A nanobody against a DUF3221 domain

The surface this nanobody covers combines an acidic patch, on a strand and its neighboring loop, with a second loop offering hydrophobic side chains and exposed backbone. It belongs to a DUF3221 domain-containing protein from Bacillales. All structures and binding effects here are predicted by computation, not measured.

Target: MEHQEGVIVDIKELSDGINQILVIPNILPEDISNKKLDELIKLAQEKGGAYYSFEIGKYVDFQVGTHVIVYWDGSQLDSNPPQRGLDKVDIISK

Starting nanobody: QVQLQESGGGLVQAGGSLRLSCAASGSIFSNDVMGWYRQAPGKEREFVAGIRISGRIFYADSVKGRFTISRDNAKNTVYLQMNSLKPEDTAVYYCAVLPREVNEDTGSIVGLRNYWGQGTQVTVSS

Modelled complex:
């Protein structure tokens, strides 16, 4: 199982019943302040961030700015940032 | 702020049925999901079922076909009809509101921080 530590910078509903988060490693929550989504996507591209999807209700109790460890099975769509299915999340700090 | 009051838990034999209720007070937004989680001893809390005000329903795979969620919009109350109960369904069942507040400027969901009830015990004996 692969894992990545990072900060959640965006949360969306990808389709009805599916949530998606954007996680960027090696940043602080302050680094996302005053940035538009297109700037956050560019930052993810620069830092090796990725999208993680999961079913509604499966993972909760976090928000934009939360520091996490995300886990996936190694599979991805090779977009930039890549897209991954979320298998587990650990909340490090809020 | 939202407050949630569950009722309807108890002890039942395998194959039996229970109906849980959850009444909400406070503001619930149109895209929010009301529903149920459960937590068995030594396990993580897991999503069971949810319903929007619009009537859109979500179920966990483990309960599809056995559990039915419904909503009375006038009473701001959701119900979970649990049929064909198994010992594996033994857990504390928590009512929850899954918020869907969107930042209007970005289109992003602000957070996925649930409001939680206090829980009601369901015990299914073999």
């Amino acid at each position: 199982m692969e894992h990545q530590e990072g900060v959640i910078v965006d949360i969306k509903e990808l389709s009805d019943g599916i949530n998606q988060i954007l996680v960027i490693p090696n940043i602080l929550p302050e680094d996302i302040s005053n940035k538009k989504l297109d700037e956050l996507i560019k930052l993810a591209q620069e830092k090796g961030g990725a999208y993680y999807s999961f079913e509604i209700g499966k993972y909760v109790d976090f928000q934009v700015g939360t520091h996490v460890i995300v886990y996936w099975d190694g599979s991805q769509l090779d977009s930039n940032p890549p897209q991954r299915g979320l298998d587990k999340v650990d909340i490090i700090s809020k | 702020q939202v407050q949630l009051q569950e009722s309807g838990g108890g002890l039942v034999q395998a194959g039996g049925s229970l109906r849980l209720s959850c009444a909400a007070s406070g503001s619930i937004f149109s895209n929010d999901v009301m529903g149920w989680y459960r937590q068995a001893p030594g396990k993580e809390r897991e999503f069971v079922a949810g319903i929007r005000i619009s009537g859109r329903i979500f179920y966990a795979d483990s309960v599809k076909g056995r559990f039915t969620i419904s909503r009375d919009n006038a009473k701001n109350t959701v119900y979970l009809q649990m049929n064909s109960l198994k010992p594996e369904d033994t857990a504390v069942y928590y009512c929850a509101v899954l918020p869907r507040e969107v930042n209007e400027d970005t289109g992003s969901i602000v957070g996925l921080r649930n409001y939680w009830g206090q829980g009601t015990q369901v015990t299914v004996s073999s």

Numbering runs sequentially along each chain, without an antibody scheme. At the start, the binder's R52, R56 and R100 form salt bridges in the acidic patch, target E13 and D16. Its framework residues Y37 and F47 rest on target G57, while CDR3 follows target V60 to V64. Every substitution is in the binder and is made on the best design so far.

1. Q: What do G111F and L112K in CDR3 do?

A: The design ranks far lower. G111 only grazed the target, but L112 lay against target I11, F54 and F62, with backbone hydrogen bonds to D61 and F62. The variant cannot be placed reliably, and either substitution could be responsible.

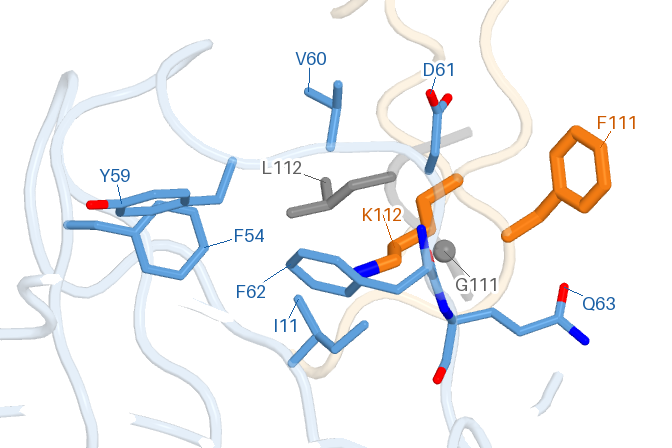
G111F and L112K, overlaid on the earlier pose near target I11, F54 and F62, with old side chains gray, new ones orange and target residues blue. Only one of the repeated predictions is pictured each time, with dashes for its possible hydrogen bonds; a bond that most other predictions lack is treated as absent in the text.

2. Q: How about F58N in CDR2 with N114W in CDR3?

A: Predicted binding is far worse. F58 covered target D16, G17 and I56, and N114 touched target V60. Losing one ring or fitting in another may be the trouble, but no dependable pose emerges to show which.

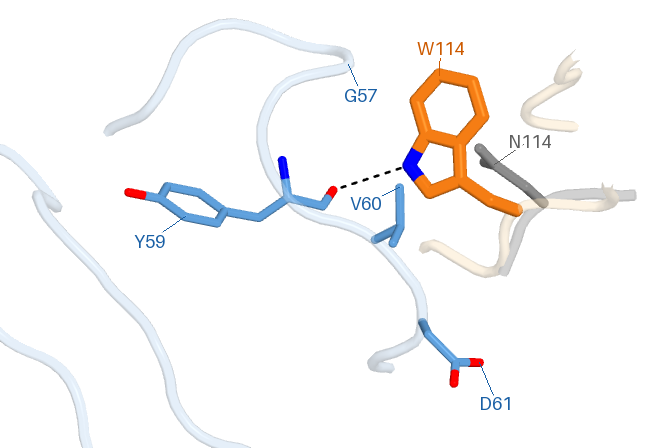
N114W near target G57, V60 and D61.

3. Q: What happens with G111F alone?

A: The modelled interaction gets much weaker. Glycine brushed target I11, F62 and Q63. Phenylalanine leans on Q63, while binder R113 loses its hydrogen bond to Q63 and its contact with target D61. The ring probably crowds its neighbor out.

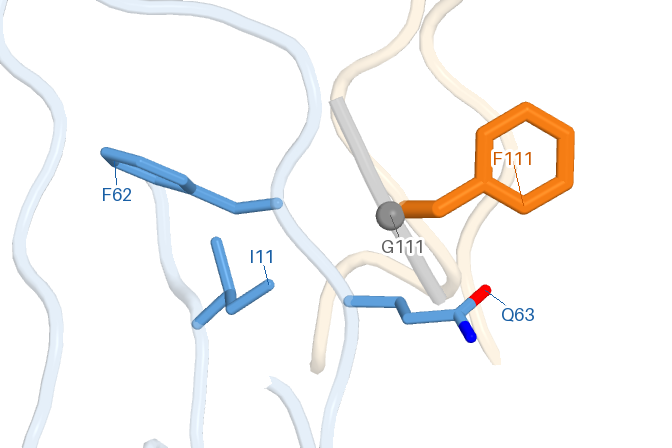
G111F near target I11, F62 and Q63.

4. Q: And I109Y with G111D, both in CDR3?

A: This pair ranks worse. Y109 keeps isoleucine's contacts with target I11 and K12, adding hydrogen bonds to E13 and the I11 backbone. D111 presses on target Q63, as phenylalanine did. Position 111 may favor having no side chain, though neither substitution is isolated.

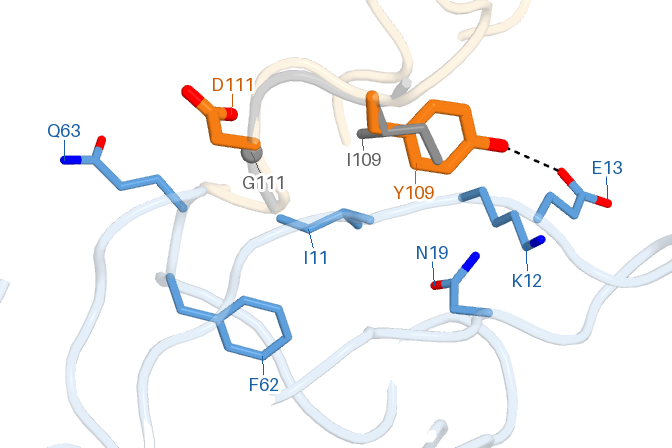
I109Y and G111D near target I11, K12, E13 and Q63.

5. Q: What does R52Y do in CDR2?

A: It is predicted to diminish binding sharply. R52 formed salt bridges with both target E13 and D16, and the variant finds no convincing placement. Neutral tyrosine presumably cannot replace a positive charge shared between two carboxylates.

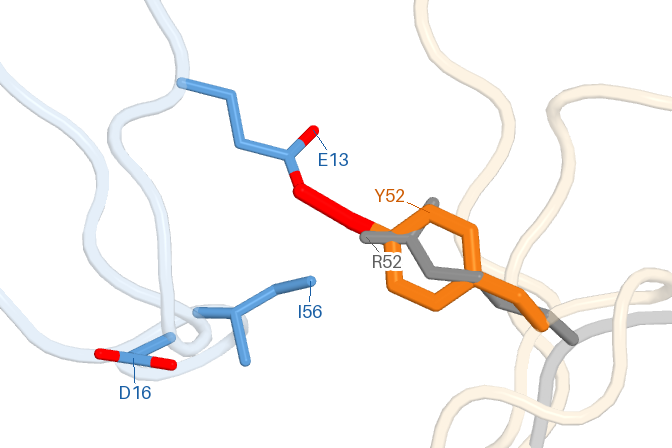
R52Y near target E13, D16 and I56.

6. Q: How does F58Y in CDR2 fare with I109V in CDR3?

A: The design ranks lower. Y58 keeps the ring's contacts and adds a hydrogen bond to target D16, but binder R52 loses its salt bridge there, perhaps through competition. The shorter V109 holds target I11 but loses K12. Binder R113 also leaves target D61.

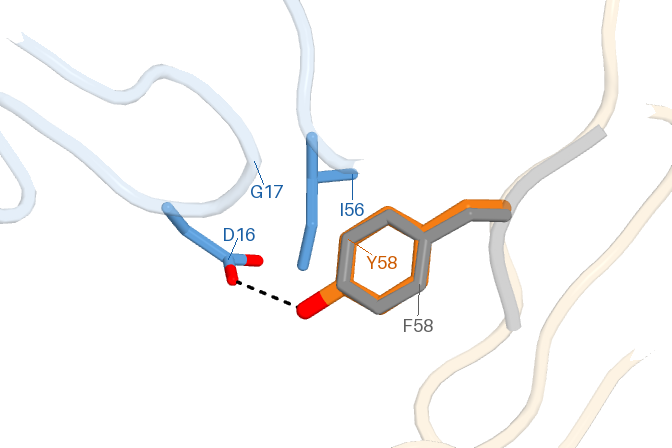
F58Y near target D16, G17 and I56.

7. Q: What if I109V accompanies R100Q, also in CDR3?

A: The modelled interaction gets weaker. Position 100 trades its salt bridge to target E13 for a hydrogen bond, and V109 again misses target K12. Valine features in both this setback and the previous one, making it a suspect.

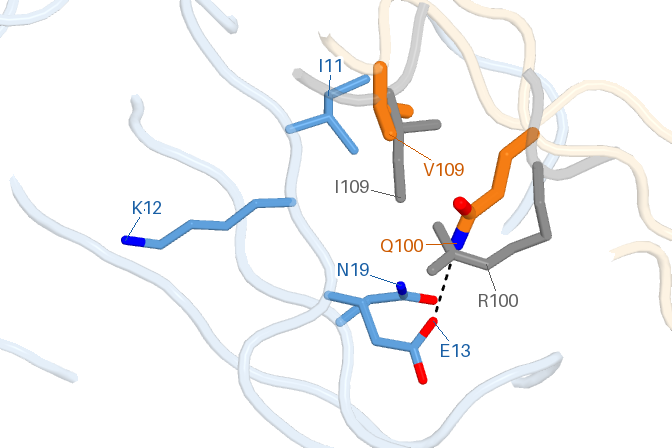
R100Q and I109V near target I11, K12 and E13.

8. Q: What about R100N by itself?

A: The ranking is essentially unchanged. The salt bridge to target E13 gives way to a glancing contact, so it seems dispensable, possibly because binder R52 also pairs with E13. Suspicion for round 7 shifts further toward I109V.

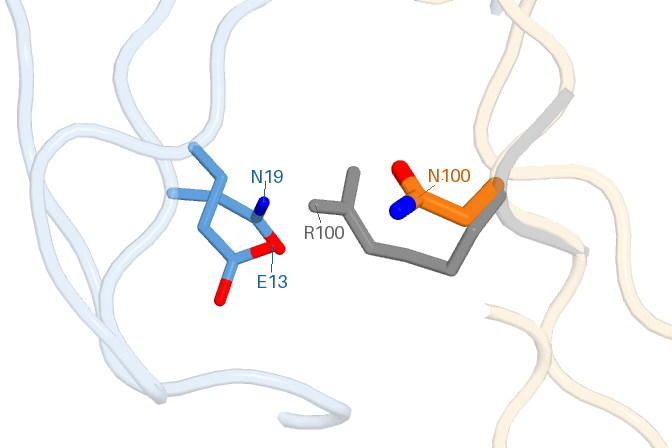
R100N near target E13 and N19.

9. Q: What follows from L112P in CDR3?

A: The variant is predicted to bind far worse. Leucine's packing and its backbone bonds to target D61 and F62 vanish, as does the backbone bond from binder V110 to target V64. New contacts, including binder T106 with target L37, do not compensate. Proline has no amide hydrogen and restricts the backbone, which probably disrupts the pairing.

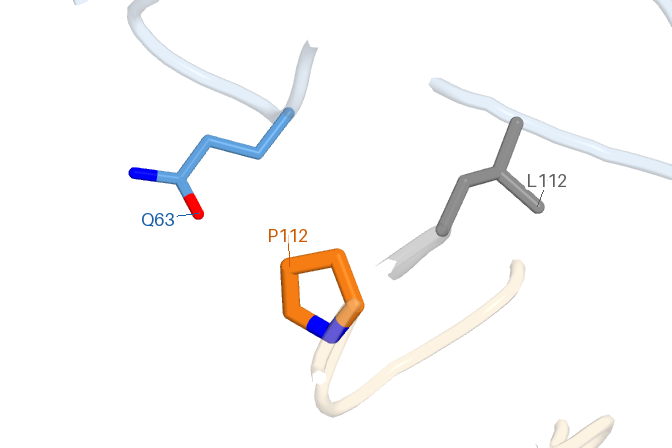
L112P near target Q63, with the old binder overlaid on the new pose.

10. Q: What do F29S in CDR1 and I53R in CDR2 bring?

A: They are predicted to boost binding, and both carry forward. Neither position touches the target consistently, before or after, so contacts do not explain the gain. Both replace hydrophobic side chains with polar ones, which might suit exposed loops.

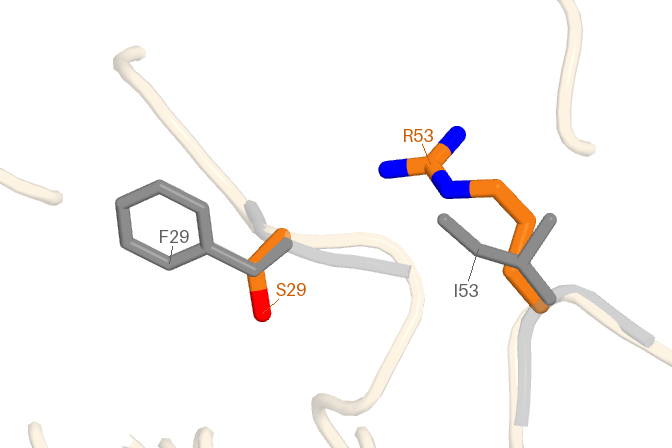
F29S and I53R, with no target residue close enough to draw.

11. Q: How do N31I in CDR1 and L112R in CDR3 fare?

A: The pair ranks higher and joins the best design so far. Position 31 makes no lasting target contact either way. R112 gives up leucine's packing against target I11 and F54, yet keeps F62 and the backbone bonds to D61 and F62. Backbone pairing thus seems to matter more than leucine itself, though the gain cannot be assigned to either substitution.

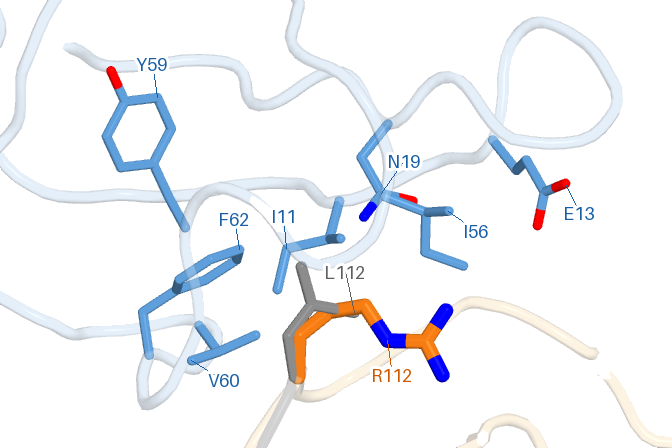
L112R near target I11, V60 and F62.

12. Q: What about R112L with N114Y in CDR3?

A: The design ranks far worse. R112 held target D61 and F62, while N114 touched target V60 and bonded through its backbone to D61. No trustworthy pose remains. Since leucine served at 112 before, tyrosine is the likelier cause, echoing the bulky N114W.

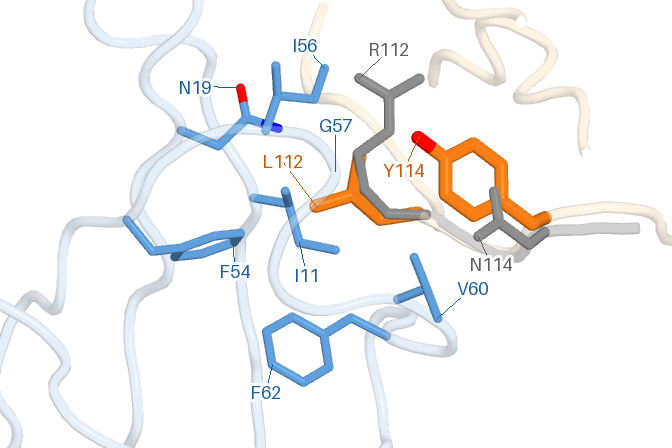
R112L and N114Y near target I11, F54, V60 and F62.

13. Q: What do D32Y in CDR1 and R56W in CDR2 do?

A: Modelled binding weakens greatly. D32 skimmed target I56, and R56 formed a salt bridge with target D16, which tryptophan cannot do. With the variant's placement uncertain, the two effects cannot be separated.

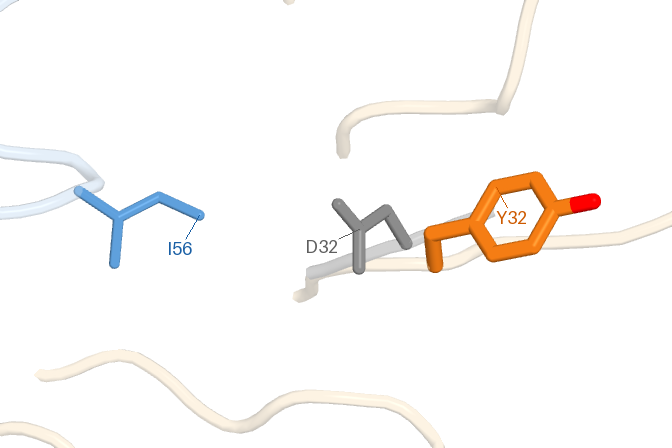
D32Y near target I56, with the variant overlaid on the earlier pose.

14. Q: How does V33M in CDR1 fare?

A: It is predicted to bind better and is kept. Methionine touches target I56 as valine did, and binder R52 now contacts I56 too. The longer, flexible side chain plausibly improves the fit around this hydrophobic residue.

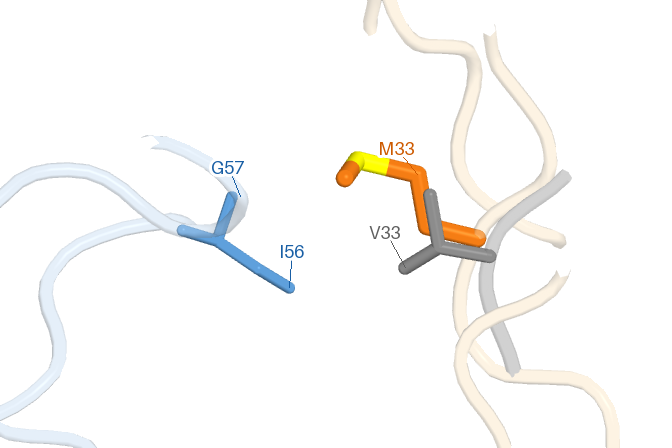
V33M near target I56 and G57.

15. Q: What happens with D32Y alone?

A: It ranks far lower. D32 sits near the like charge of target E13, so removing the acid might seem helpful, yet the pose becomes unreliable. Contacts do not explain this; tyrosine may be too large, or aspartate may support the binder's loops. D32Y could therefore account for round 13.

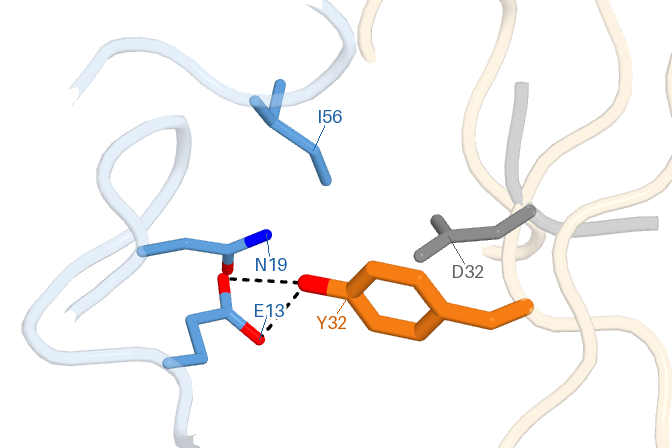
D32Y near target E13, N19 and I56.

16. Q: What about R113L with N114R in CDR3?

A: Predicted binding drops steeply, leaving no credible pose. R113 lay against target D61 and Q63, hydrogen-bonding to Q63, which a leucine side chain cannot do. Arginine also enlarges position 114, beside target V60 and D61. Either could be costly.

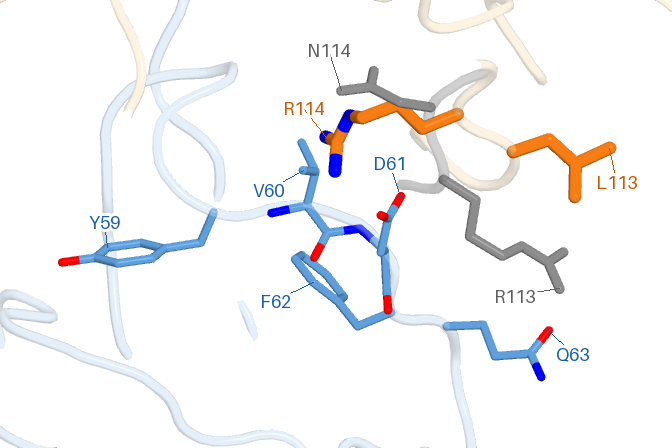
R113L and N114R, overlaid on the earlier pose near target V60, D61 and Q63.

17. Q: And M33I in CDR1 with F58Y in CDR2?

A: The variant ranks far worse. M33 and F58 both met target I56, with F58 also covering G17, and the model now cannot settle on a placement. Changing two neighbors of I56 may spoil their fit, though neither is tested alone.

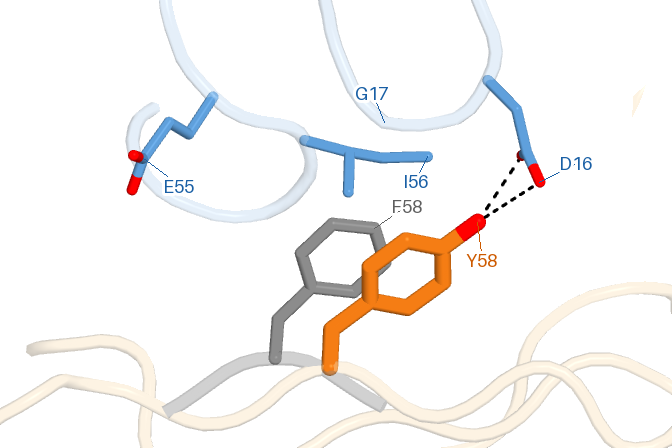
F58Y near target D16, G17 and I56.

The best design overall comes from round 14. It carries F29S, N31I, V33M, I53R and L112R, ranks far higher than the start, and has a confidently predicted interface.

Final nanobody: QVQLQESGGGLVQAGGSLRLSCAASGSISSIDMMGWYRQAPGKEREFVAGIRRSGRIFYADSVKGRFTISRDNAKNTVYLQMNSLKPEDTAVYYCAVLPREVNEDTGSIVGRRNYWGQGTQVTVSS

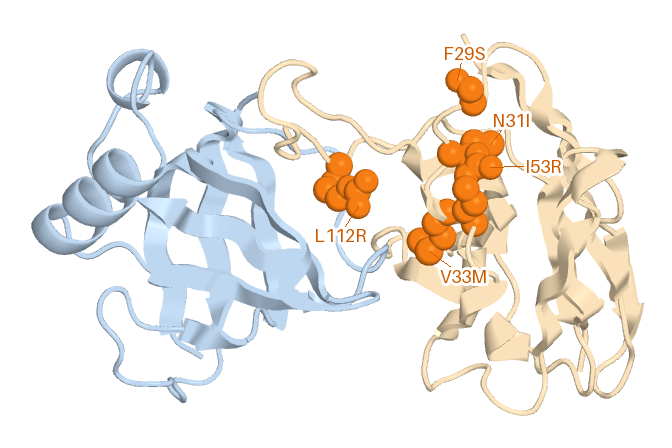
The final complex, with the target pale blue, the binder pale orange and side chains that differ from the start as orange spheres.

What does this target want from a binder? At target E13 and D16, the predictions favor positive charge, most clearly binder R52. R56 also pairs with D16, while R100 appears replaceable. Around target I56 and G57 they favor close hydrophobic packing from binder M33, Y37, F47, F58 and L98, and binder I109 suits target I11 and K12.

Along target V60 to V64, they favor an intact CDR3 backbone pairing through binder positions 110 and 112, with glycine at 111, arginine or leucine at 112, R113 reaching target Q63, and a compact asparagine at 114. They disfavor proline at 112, phenylalanine at 111, and tyrosine at 32 or 52. Larger residues at 114, valine at 109 and tyrosine at 58 also look unfavorable, although each appears only alongside another substitution.